The target is dynein light chain from Nesidiocoris tenuis.

Target sequence: MAPFCWVKFSDMSPEMQLDALSVALEGHQKFDSEMNLARHIKTRFDRKYRRFWHCTVGRDFGSYVSHVGKRFIYFHVDQYAILLFKSKSESRKESTNPIERVHHSGQT

Starting nanobody, numbered sequentially along the chain: QVQLVESGGGLVQAGGSLRLSCAASGSISFILSMGWYRQAPGKQRELVAAITSPRRIDYADSVKGRFTLSRDNAKNTVYLQMNSLKPEDTAVYYCNVRELRDYWGQGTQVTVSS

All structures and outcomes here come from computation, not from an assay.

Scoring F30→Y, L32→Y and I51→N together suggests poorer binding. In the starting binder, F30 and L32 of CDR1 rest on the target's strand residue C5, F30 also meets its helix at L25, and I51 of CDR2 lies against its F4. The variant cannot be placed reliably. Adding polar groups to three greasy contacts may be costly, but no mutation can be singled out.

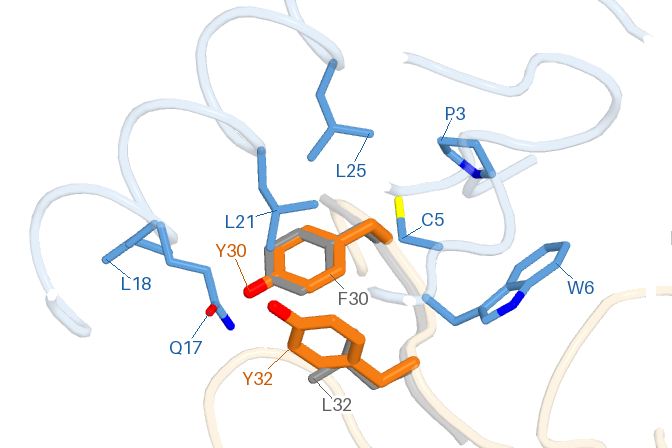
F30→Y and L32→Y near target C5, L21 and L25, with old side chains gray, new ones orange and target residues blue. The close-ups each come from a single predicted structure, whose polar contacts are dashed; only those that persist from model to model count as bonds in the text.

The predicted affinity with L32→I, S53→N and R55→L is essentially unaltered. I32 only grazes target F4 and C5, N53 keeps the serine's contact with target W6, and position 55 stays unengaged. The binder's L100 picks up target L18, but with no net benefit, the starting design stays.

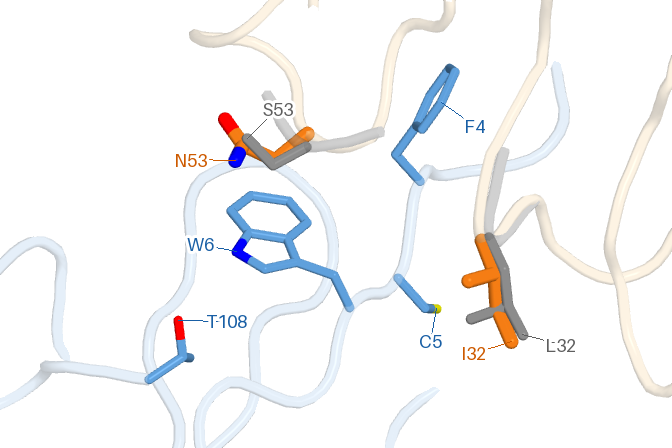
S53→N and L32→I beside target F4, C5 and W6.

F30→L is expected to leave affinity about as it is, and is not kept. Leucine covers target C5 and L25 just as phenylalanine does, so this spot does not seem to need an aromatic ring.

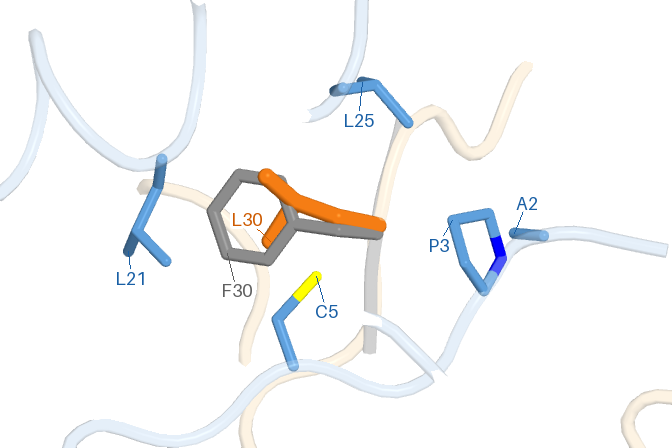
F30→L near target C5, L21 and L25.

Scoring F30→Y, S33→I and I51→V points to weaker binding. Binder S33 originally skims target F4 and I51 presses against it, but the variant has no dependable placement. It shares tyrosine 30 with the first variant, hinting that a hydroxyl suits this nonpolar patch badly, though both also shorten or alter I51.

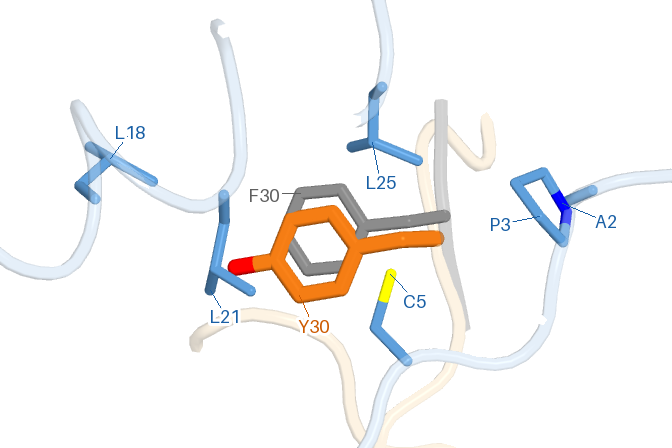
F30→Y near target C5, L21 and L25.

With S29→F, F30→Y and I31→F, predicted affinity is compromised. Binder S29 lightly brushes target A2, P3 and L25. I31 is more central, lying against target A2 and F4 while its backbone hydrogen-bonds to those of P3 and C5. The new binding geometry is uncertain, and tyrosine 30 is again a suspect without being tested alone.

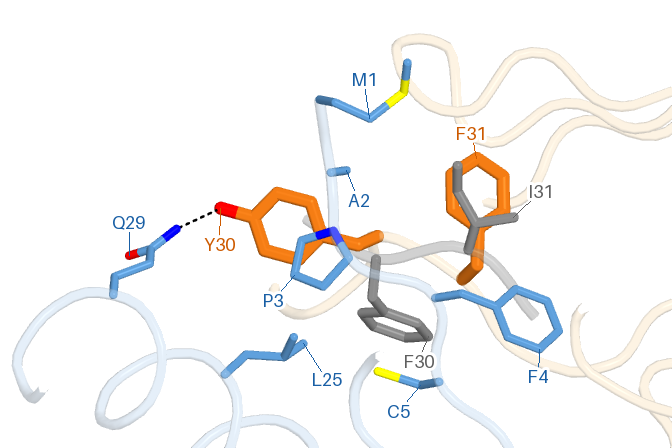
I31→F and F30→Y among target A2, P3, F4 and C5.

S53→M with P54→K is predicted to weaken affinity. Both original CDR2 residues sit against target W6, and the variant finds no convincing fit. Losing proline may loosen the loop, and the new lysine could be repelled by the target's K8.

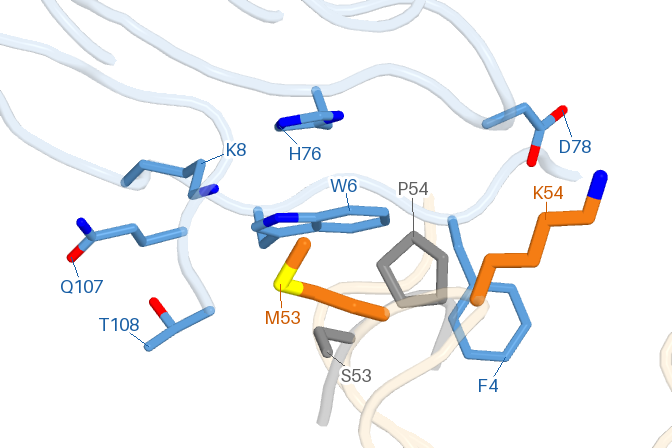
S53→M and P54→K near target F4, W6 and K8.

Scoring I28→L with F30→M suggests better binding, and this variant becomes the best design so far. L28 touches target A2 more lightly than isoleucine does, while M30 keeps target C5 and L25 and adds L21. Flexible methionine plausibly settles better between the target's strand and helix, although the two mutations share the credit.

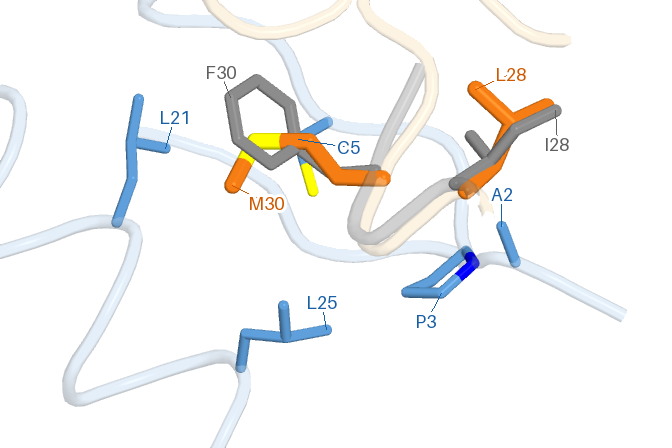
F30→M and I28→L near target A2, C5, L21 and L25.

For M30→I with I31→V, predicted affinity is severely compromised. The methionine spanning target C5, L21 and L25 and the isoleucine on A2 and F4 both give way to shorter side chains, and no reliable complex emerges. These replacements may lack the necessary reach.

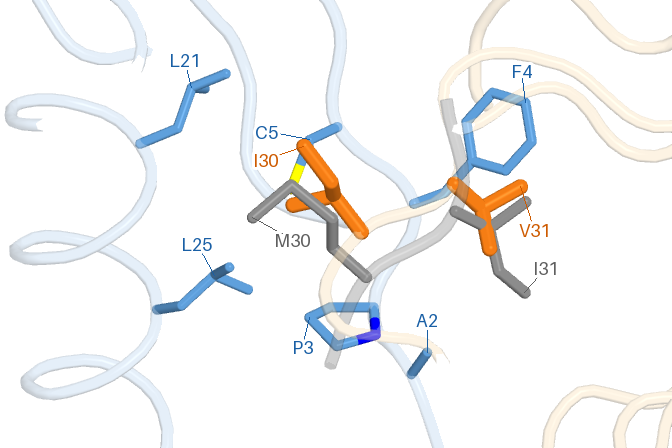
I31→V and M30→I near target F4, C5, L21 and L25.

I31→Y is expected to weaken affinity. Tyrosine keeps the backbone hydrogen bonds and target F4, but trades A2 for P3. Nearby, binder L28 settles onto target A2, and M30 gains P3 while losing L21. The larger, polar-tipped side chain seems to shift CDR1 unhelpfully.

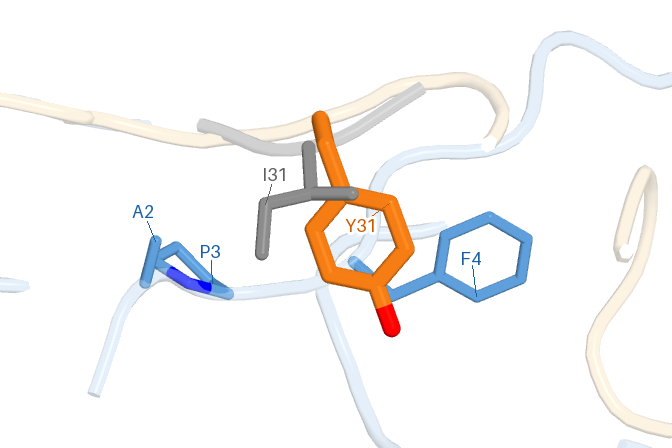
I31→Y beside target A2, P3 and F4.

Scoring S29→K, S53→E and L100→F indicates stronger binding, and all three are carried forward. E53 retains target W6 and adds a salt bridge to K8, two positions along the same strand. K29 remains peripheral, and F100 in CDR3 lies on target L18 as the leucine does. The charge pair is the most visible explanation, though it is not isolated.

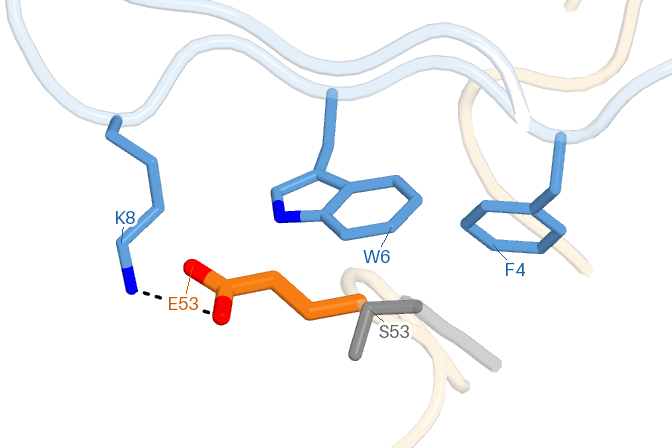
S53→E near target F4, W6 and K8.

Predicted affinity for E99→G is improved, making this the best design so far. Neither residue at this CDR3 position holds a lasting contact, but the neighboring F100 now extends from target L18 to S22 and L25. Glycine probably frees the loop to lay that ring along the helix, so a mutation can help without touching the target.

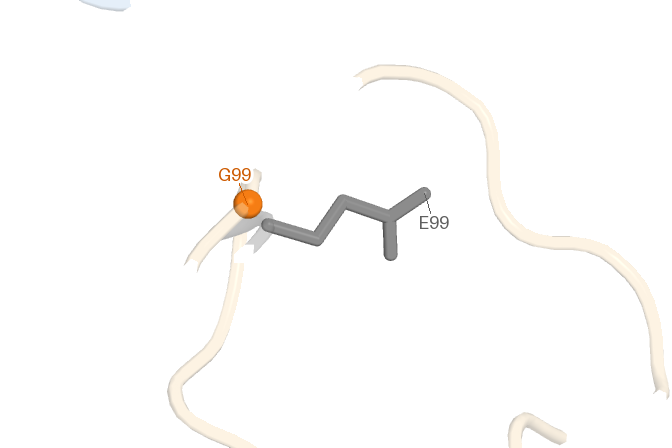
E99→G, with no target residue near enough to be drawn.

Together, M30→V, P54→I and F100→Y are predicted to weaken affinity sharply. They disturb three patches at once: M30 on target C5 and L25, P54 on target F4 and W6, and F100 on the helix. The variant cannot be positioned with confidence, so shorter reach, lost rigidity and an added hydroxyl all remain possible causes.

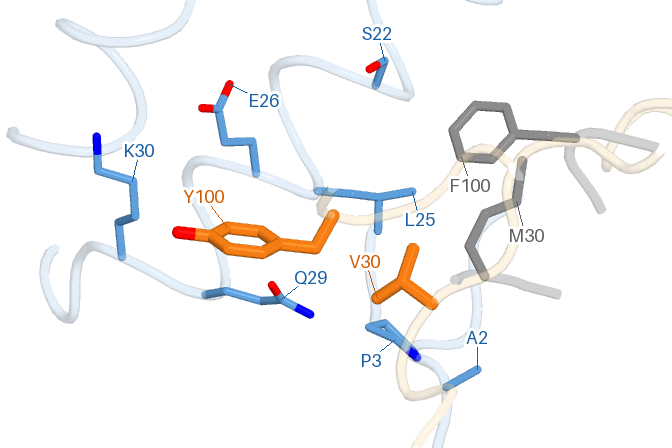
M30→V and F100→Y near target P3, S22, L25 and E26.

Scoring I31→F alone suggests better binding, and the mutation is kept. Phenylalanine preserves the backbone hydrogen bonds and the contacts with target A2 and F4, and adds P3. Unlike tyrosine, it covers all three residues. A purely nonpolar ring appears to suit this loop, though tyrosine was tried in an earlier design.

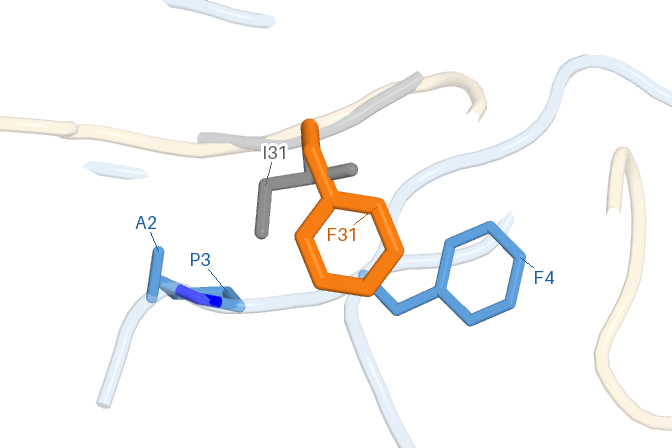
I31→F beside target A2, P3 and F4.

With M30→F, predicted affinity falls steeply. The restored phenylalanine still meets target C5 and L25 and even adds P3, but the binder's F100 loses L25. With rings now at binder positions 31 and 100, a rigid one at 30 may crowd the interface.

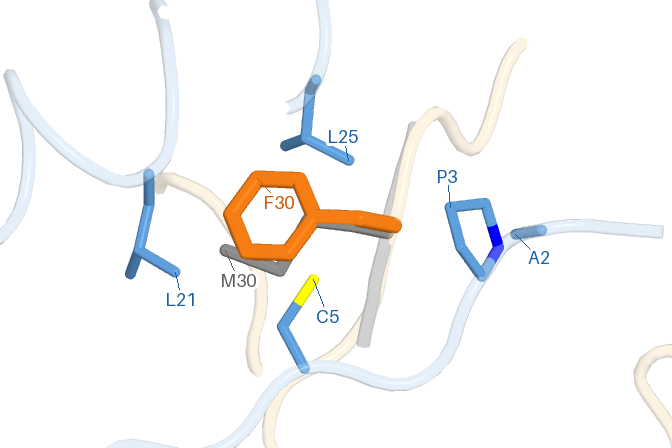
M30→F near target P3, C5, L21 and L25.

M30→I with F31→I is expected to lower affinity. I30 keeps target C5 and L25, but I31 gives up P3, and the binder's framework residue N76 loses a hydrogen bond to the backbone of target A2. This fits a role for the ring at 31, although position 30 may contribute too.

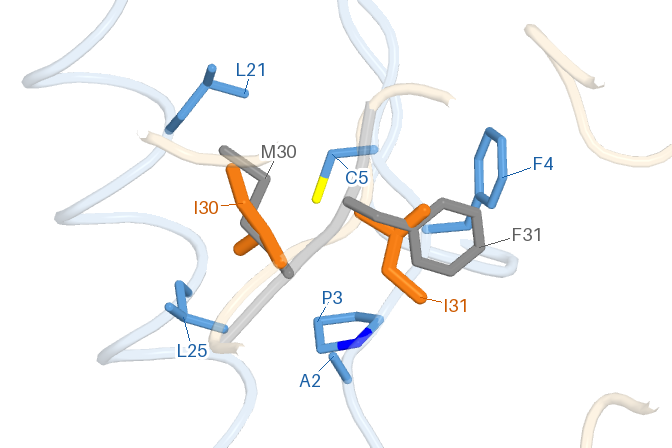
F31→I and M30→I near target P3, F4, C5 and L25.

Scoring M30→W, F31→W and E53→L suggests much poorer binding, and the variant has no trustworthy placement. Two tryptophans may be too bulky for the surface from target A2 to C5, and leucine cannot replace the glutamate's salt bridge to target K8.

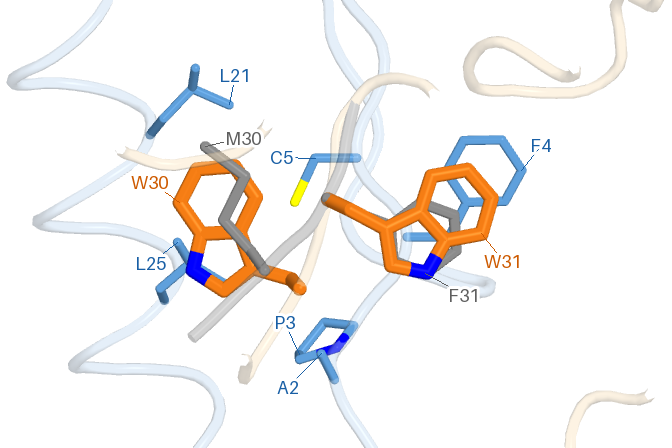
M30→W and F31→W, laid onto the earlier design's pose, near target P3, F4, C5 and L25.

For K29→S, F31→I and E53→S, which restore three starting residues, predicted affinity is compromised. S29 is as marginal as the lysine, I31 drops target P3, and S53 keeps target W6 but loses the salt bridge. The hydrogen bond from binder N76 to target A2 disappears again, as in the other variant with F31→I.

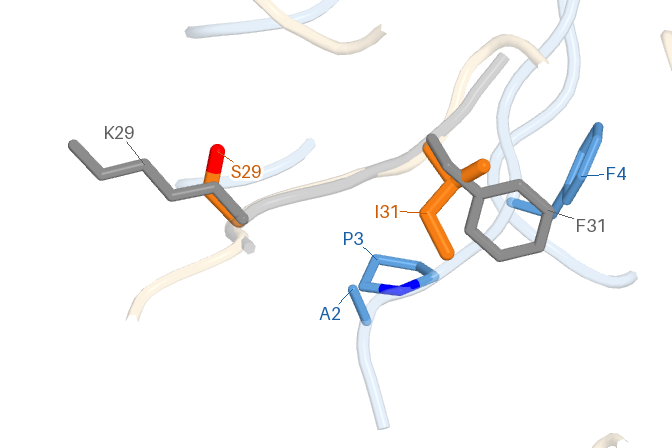
F31→I and K29→S beside target A2, P3 and F4.

L28→M, K29→F and F31→V are predicted to weaken affinity greatly. M28 stays on target A2 and F29 makes only glancing contact, while V31 keeps the backbone bonds and F4 but loses A2 and P3. Binder M30 reaches target L21, yet E53 loses its salt bridge, N76 its hydrogen bond and F100 its hold on L25. Changes in CDR1 thus seem to spread across the interface.

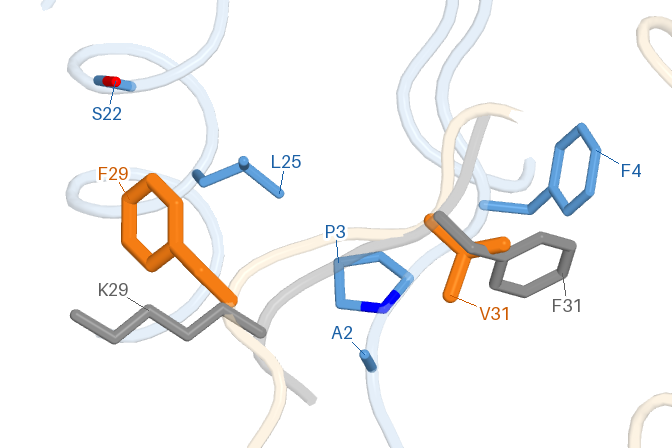
F31→V and K29→F near target A2, P3, F4 and L25.

The best design overall is the one made by I31→F alone, which also carries I28→L, S29→K, F30→M, S53→E, E99→G and L100→F. Its interface is modelled with confidence, and it is predicted to bind far better than the start.

Final sequence: QVQLVESGGGLVQAGGSLRLSCAASGSLKMFLSMGWYRQAPGKQRELVAAITEPRRIDYADSVKGRFTLSRDNAKNTVYLQMNSLKPEDTAVYYCNVRGFRDYWGQGTQVTVSS

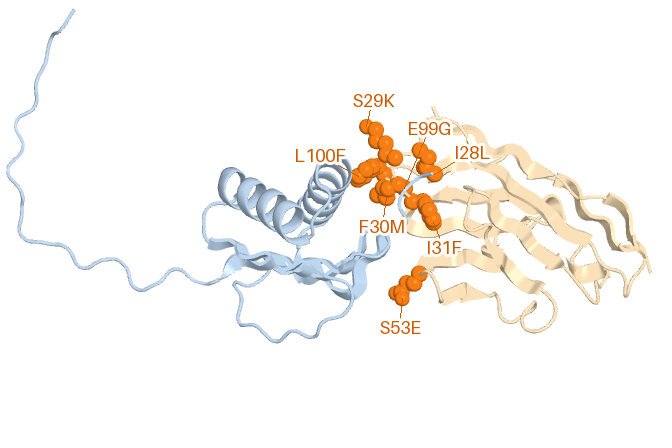
The final complex, with the target pale blue, the binder pale orange and side chains that differ from the start as orange spheres.

The predictions favor a largely nonpolar grip on the target's N-terminal loop, the strand that follows and the nearby helix. At its center, binder position 31 pairs its backbone with target P3 and C5 and does best as phenylalanine, covering A2 through F4. Position 30 favors flexible methionine against target C5 and L25. Binder L28, L32, I51 and R71 add packing around target A2, F4 and C5, while N76 hydrogen-bonds to the backbone of A2.

On either side, the favored arrangement is glutamate at binder position 53 facing target K8, proline at 54 against target F4 and W6, and phenylalanine at 100 along target L18, S22 and L25, helped by glycine at 99.

The predictions argue against tyrosine at 31, and against phenylalanine at 30 once the surrounding rings are in place. With less certainty, since they come only in combinations, they also disfavor tyrosine at 30, tryptophan or valine at 30 and 31, and replacing P54.